# Changes to a minibinder against an Anoxynatronum protein-tyrosine phosphatase

Target phosphatase: MKTILFVCTGNTCRSPMAAALLQGTLNRLGIGEDQISVLSAGIFASEGQPASFQAVEVMQEKELPLENHRSRRVTPRLLESADLIFTMTAAHRQSVLMMDAAAAGRVFTLTEYVTGDPEAGEVPDPFGGSVTVYRQTADYLETLIHQLALQLKERVVEGR

Starting 69-residue binder: QEEEYYKSYYSEEFLKEIVENYKDFFKKDPELYKEQDKVLEEAIKAYEAGDPNYYYNFMKGMEKLLKRL

The target site combined a hydrophobic patch (Ile43, Phe44, Met98, Met99) with a more polar stretch from Ser46 to Gln54, as well as Thr9, Arg14, Arg73, Asp125 and Phe127. All structures and binding outcomes were model predictions, and none was measured.

## Trial 1: Y22F + D24E

Y22F + D24E was predicted to be tolerated, and the starting design remained the running best. Binder loop residue 22 lost its hydrogen bond to target Ser95 but still lay against Ile43 and Phe44, suggesting that the hydroxyl was dispensable. Neither acid at binder position 24 engaged the target.

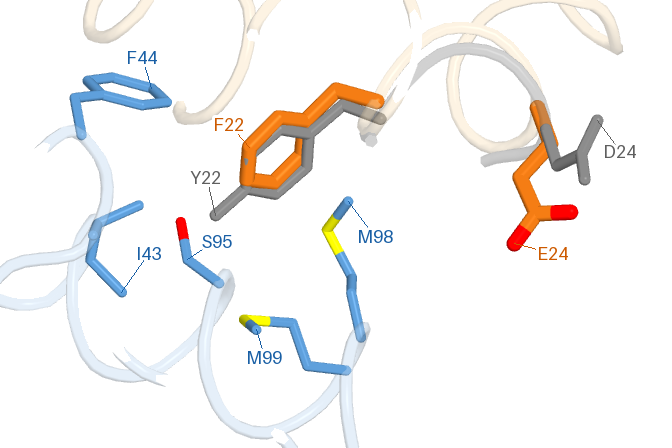
Y22F + D24E near target Ile43, Phe44 and Ser95, with old side chains gray, new ones orange and target residues blue. The close-ups each come from a single predicted structure, whose polar contacts are dashed; the text counts only contacts that most of the models share.

## Trial 2: E4K + P30K + D37E + M59K

These changes were predicted to be damaging, leaving no reliable binding geometry. Only Met59, in binder helix 4, had held the target, at Thr9 and Phe44. A charge beside that aromatic ring was a plausible cause, though it was not tested alone.

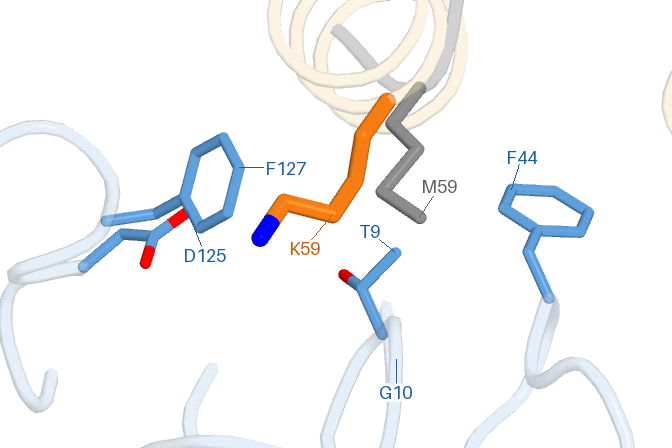
M59K near target Thr9, Phe44 and Phe127.

## Trial 3: I18Y + M62V

The model rated I18Y + M62V as tolerated, and the pair was not kept. Both new side chains still met target Phe44. The binder repositioned, gaining contacts with target Ser46, Ser52 and Phe53 while its Met59 left Thr9.

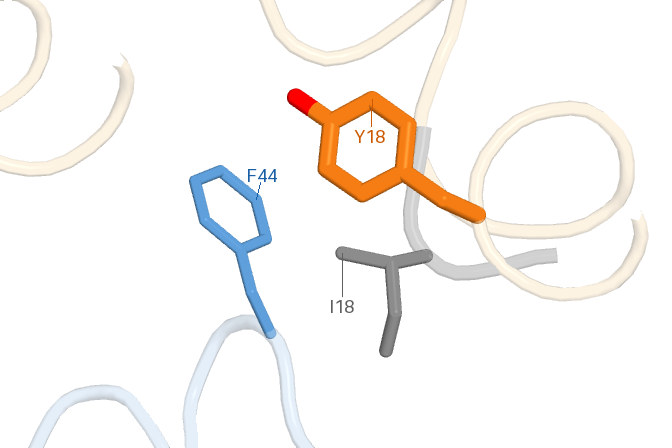
I18Y beside target Phe44, with the old binder laid onto the new pose.

## Trial 4: Y9L + Y22E + K60H + K67I

The prediction for this set was damaging, and the complex became uncertain. Binder Tyr9 had lain along target Ser46, Gly48 and Gln49, Lys60 had paired with Asp125, and Lys67 had touched Ala91. Y22E may also have put a carboxylate against the hydrophobic patch.

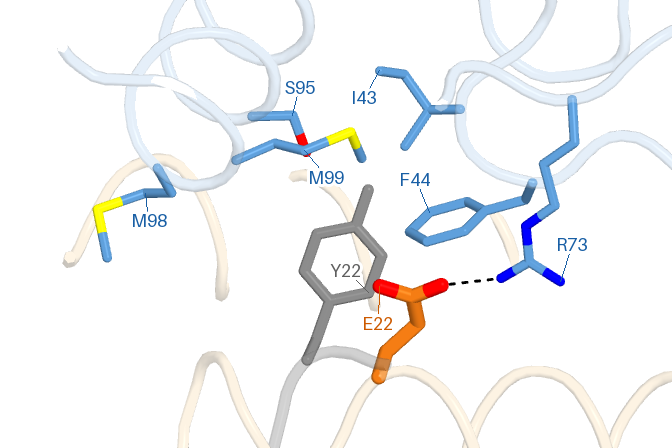
Y22E near target Ile43, Phe44 and Ser95.

## Trial 5: I18W + Y22S + Y56W + L66P

Together these changes were predicted to be damaging, with no dependable placement. Binder Ile18, Tyr22 and Leu66 had surrounded target Phe44, while Tyr56 met Phe127. Serine offered little nonpolar surface, and proline probably disturbed helix 4.

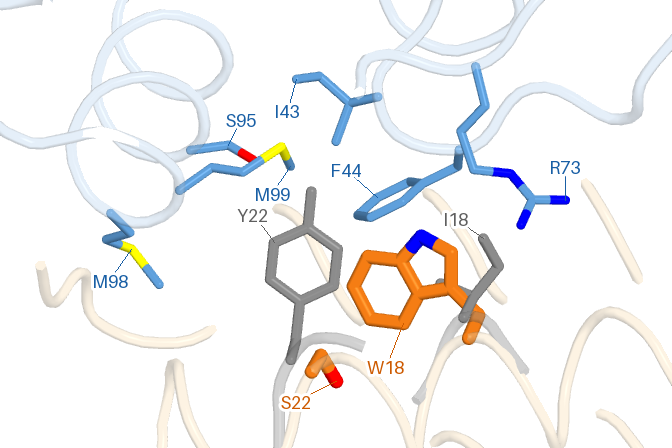
I18W + Y22S near target Ile43 and Phe44, with the variant laid onto the earlier pose.

## Trial 6: Y55P + M59L + L66A + L69F

This combination was computed to be damaging and could not be docked with confidence. Binder Met59, Leu66 and Leu69 had together covered target Phe44 and Met98, whereas Tyr55 only grazed the site. A helix-breaking proline or the small Ala66 could have been responsible.

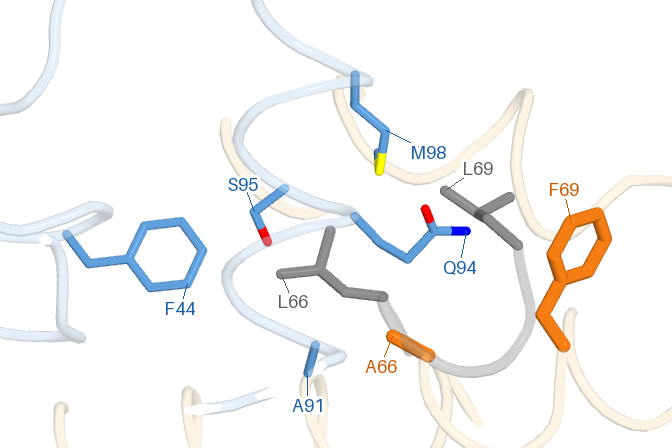
L66A + L69F near target Phe44, Ser95 and Met98.

## Trial 7: Y9I + Y22Q + K60H + L66H

A damaging effect was predicted, without a trustworthy complex. Besides replacing binder Tyr9 and the salt-bridging Lys60, the set made positions 22 and 66 more polar, which probably suited their shared partner, target Phe44, poorly.

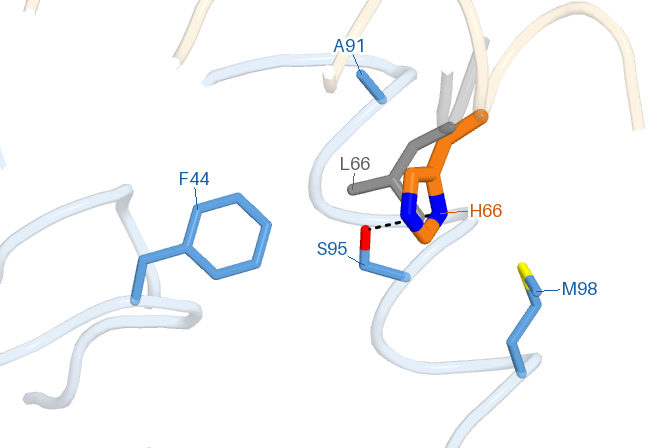
L66H near target Phe44, Ser95 and Met98.

## Trial 8: Y10L + F14V + F25I + Y56Q

These replacements were predicted to be damaging, and the binding mode was unresolved. The original rings had met target Ser46 and Gln49 (binder Tyr10), Ala45 and Ser46 (Phe14), Met98 (Phe25) and Phe127 (Tyr56). Their combined loss may have removed too much contact surface.

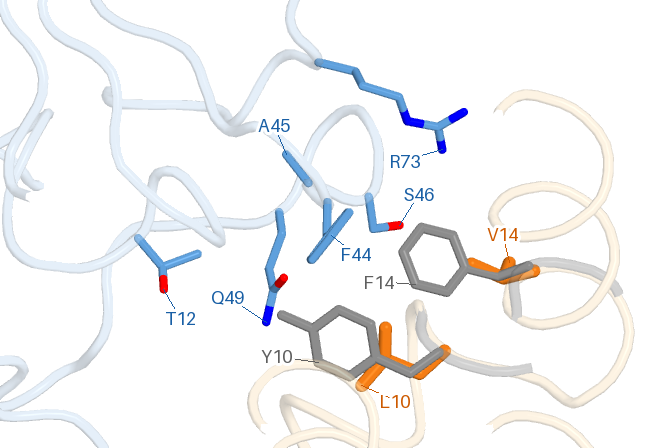
Y10L + F14V near target Ala45, Ser46 and Gln49, with the variant laid onto the earlier pose.

## Trial 9: Q1N + F14I + E17D + N21Y

This set was predicted to be strongly advantageous and became the running best. In binder helix 2, Asp17 kept the salt bridge to target Arg73 and added hydrogen bonds to Ser46 and the Glu47 backbone. Tyr21 rested against Arg73, which asparagine had only brushed, Ile14 exchanged Ala45 for Gln49, and Asn1 grazed Phe53.

Binder Tyr9 also bonded to the target Pro50 backbone, although Tyr10 left Gln49 and Ile18 left Phe44. An acid and a ring both suit arginine, but no change was isolated.

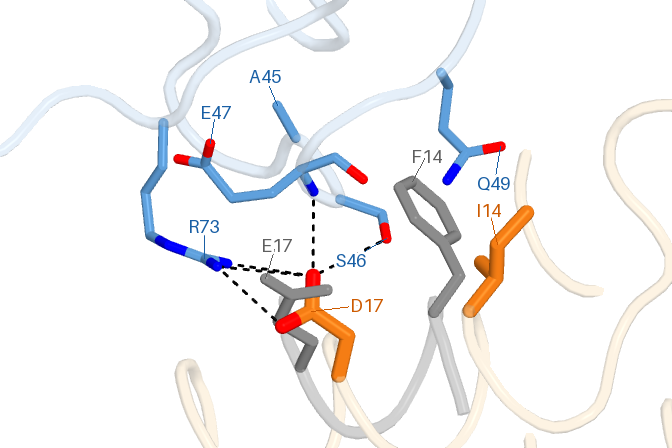
E17D + F14I near target Ser46, Glu47, Gln49 and Arg73, with the old binder laid onto the new pose.

## Trial 10: S8Q + M59L

S8Q + M59L was advantageous in the model and was carried forward. Serine in binder helix 1 had scarcely reached target Gln49, whereas the longer Gln8 bonded to the Ala51 and Phe53 backbone. Binder Met59 had by now touched only target Thr9, and branched Leu59 added Gly10, Phe44 and Phe127. Either change could have supplied the gain.

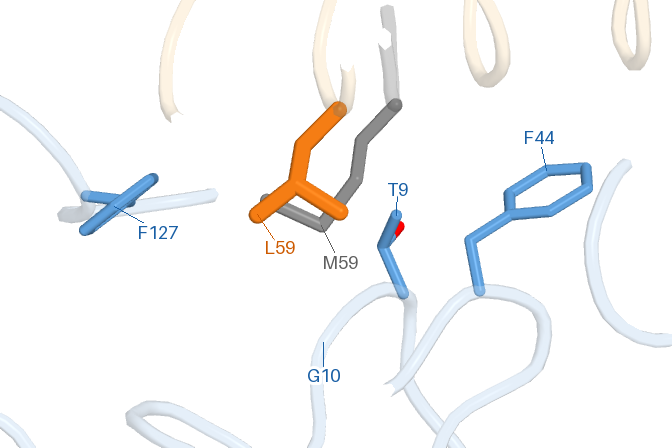
M59L near target Thr9, Gly10, Phe44 and Phe127.

## Trial 11: E4N + Q8R + Y21F + E63Q

The predicted effect was severely damaging, and no credible complex emerged. Glu63 in binder helix 4 had bonded to target Thr9 and formed a salt bridge with Arg14, which neutral glutamine could not reproduce. The binder's Gln8 hydrogen bonds and Tyr21 contact were also at risk, while Glu4 had been peripheral.

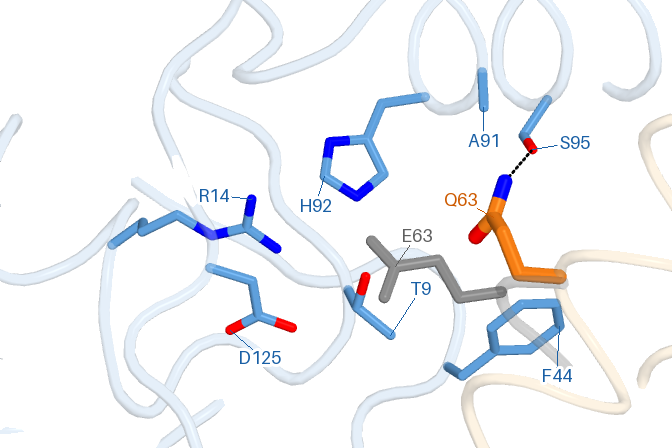
E63Q near target Thr9, Arg14 and Asp125.

## Trial 12: E13D + Y22F + N53Y + Y56H

These changes were predicted to be advantageous and gave a new running best. Binder Phe22 gave up tyrosine's hydrogen bonds to the target backbone but stayed against Phe44, Ala45 and Arg73. His56 retained target Phe127, and Asp13 and Tyr53 made only glancing contacts.

Binder Tyr55 gained a hydrogen bond to the target Phe44 backbone, while Lys60 lost its salt bridge to Asp125. These mixed contacts did not clearly explain the improvement.

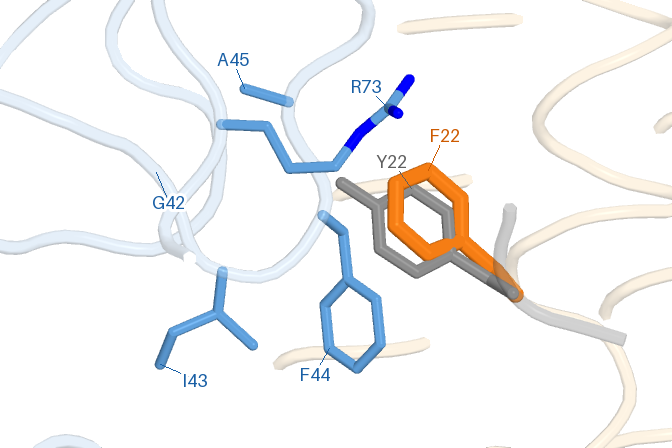
Y22F near target Phe44, Ala45 and Arg73.

## Trial 13: Y21A + M62S

Y21A + M62S was computed to be highly damaging. The short side chains no longer reached target Arg73 and Phe44, respectively, and the binder moved, losing helix 1 contacts with target Pro50 and Ser52. Bulk at one or both positions apparently steadied the interface.

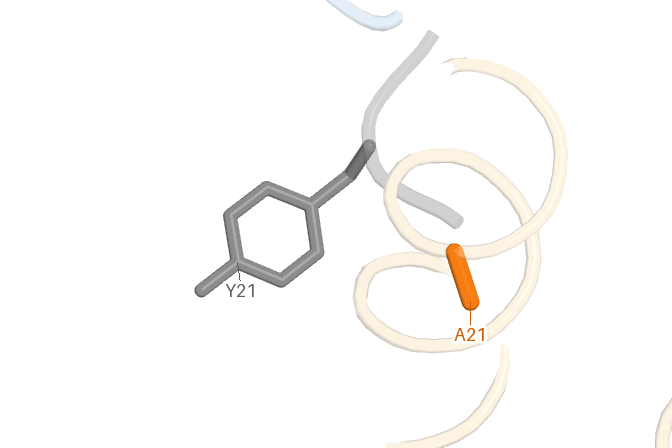
Y21A, with the old binder laid onto the new pose and no target residue close enough to draw.

## Trial 14: Q8E + L59A + M62A + R68K

The model found this set severely damaging. Binder Glu8 lost target Pro50, and Ala59 lost Phe44 and only skimmed Thr9 and Gly10. Ala62 still touched Phe44, and position 68 stayed clear of the target. Thinner hydrophobic cover probably contributed, and new helix 1 contacts with target Arg70 did not compensate.

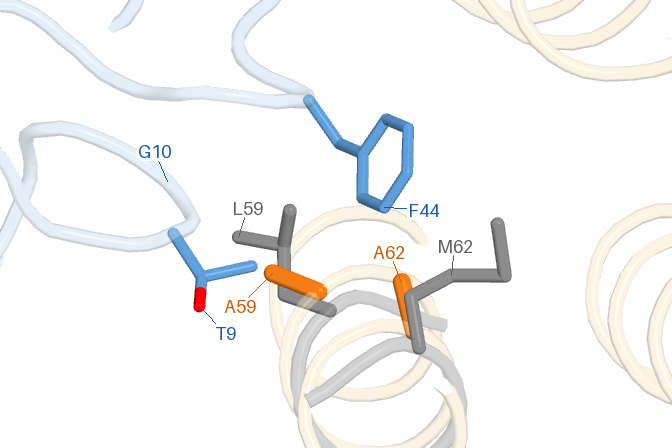
L59A + M62A near target Thr9, Gly10 and Phe44.

## Trial 15: E2K + Y9L + M62G + L66V

A strongly damaging outcome was predicted, with the binder's placement uncertain. Binder Glu2 had bonded to target Gln54, and Tyr9 to the Pro50 and Ala51 backbone. Met62 and Leu66 had both covered target Phe44, so the changes probably weakened both ends of the interface.

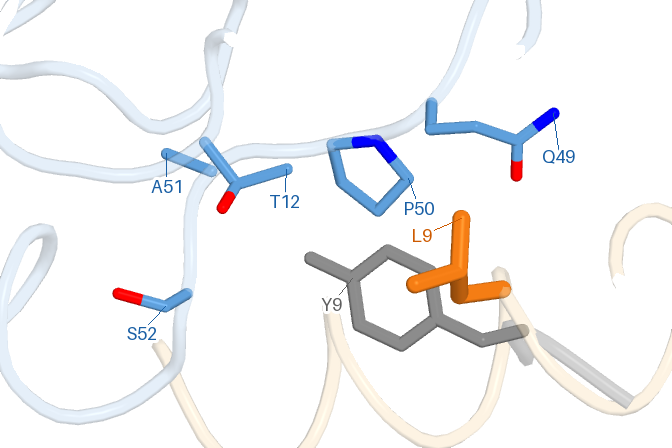
Y9L near target Gln49, Pro50 and Ala51, with the variant laid onto the earlier pose.

## Trial 16: E2R + Y55I + E63D + L69I

This variant's changes were predicted to be very damaging. Binder Arg2 kept target Phe53 but lost Gln54, Ile55 lacked tyrosine's hydrogen bonds to the Phe44 and Ser46 backbone, and Ile69 exchanged Met98 for Gln94. The shorter Asp63 held target Thr9 but missed Arg14 while staying near the like-charged Asp125, suggesting that reach mattered alongside charge.

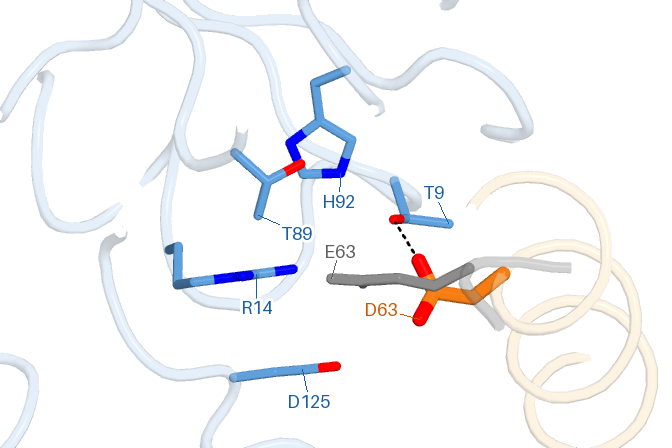
E63D near target Thr9, Arg14 and Asp125.

## Trial 17: E2S + E63S

E2S + E63S was predicted to be heavily damaging and yielded no convincing complex. Serine was probably too short to replace binder Glu2 at target Gln54 or Glu63 at Arg14, and it offered no charge. The two effects were not separated.

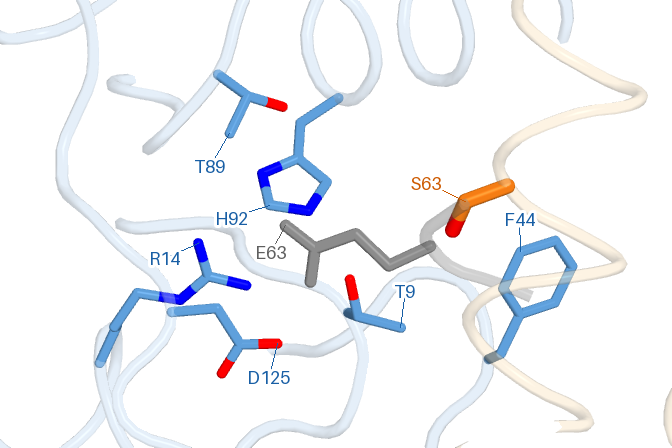
E63S near target Thr9, Arg14 and Asp125.

## Trial 18: Y5L + L66F

The computed effect of Y5L + L66F was severely damaging. Binder Phe66 extended beyond target Phe44 to Ser95, Met98 and Met99, but Leu5 lost tyrosine's hydrogen bond to the Ala51 backbone and its contacts with Ser52 and Phe53. The binder shifted and released target Gln54, so the loosening of helix 1 may have outweighed the added hydrophobic contact.

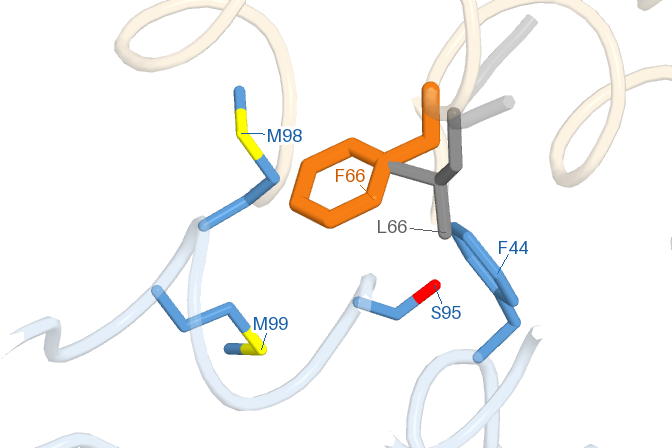
L66F near target Phe44, Met98 and Met99, with the old binder laid onto the new pose.

## The final design

The overall best came from trial 12 and carried the changes of trials 9, 10 and 12. Its interface was confidently modelled, and it was predicted to bind far better than the starting design.

Final binder: NEEEYYKQYYSEDILKDIVEYFKDFFKKDPELYKEQDKVLEEAIKAYEAGDPYYYHNFLKGMEKLLKRL

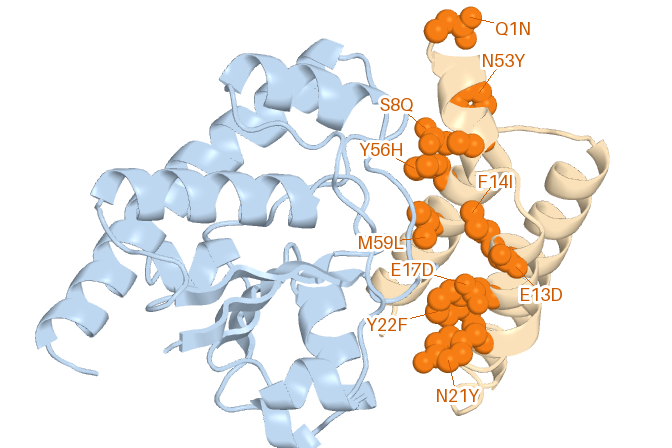
The final complex, with the target pale blue, the binder pale orange and side chains that differ from the start as orange spheres.

## What the predictions favored

The predictions favored nonpolar cover for target Phe44 and Met98, supplied by binder Phe22, Phe25, Leu59, Met62, Leu66 and Leu69. Position 22 did not need a hydroxyl, and valine was tolerated at 62 in an early pair of changes.

Around this patch, they favored an acid at binder position 17 and a ring at 21 for target Arg73, and a full-length glutamate at 63 for Thr9 and Arg14. Binder Glu2, Tyr5, Tyr6 and Tyr9 hydrogen-bonded along target Pro50 to Gln54, and Tyr55 to the Phe44 and Ser46 backbone.

The changes to avoid were polar or very small side chains facing target Phe44, prolines in binder helix 4, aliphatic replacements for those tyrosines, and shortening or neutralizing Glu63. Because every trial combined changes, these preferences remained inferences at the level of single positions.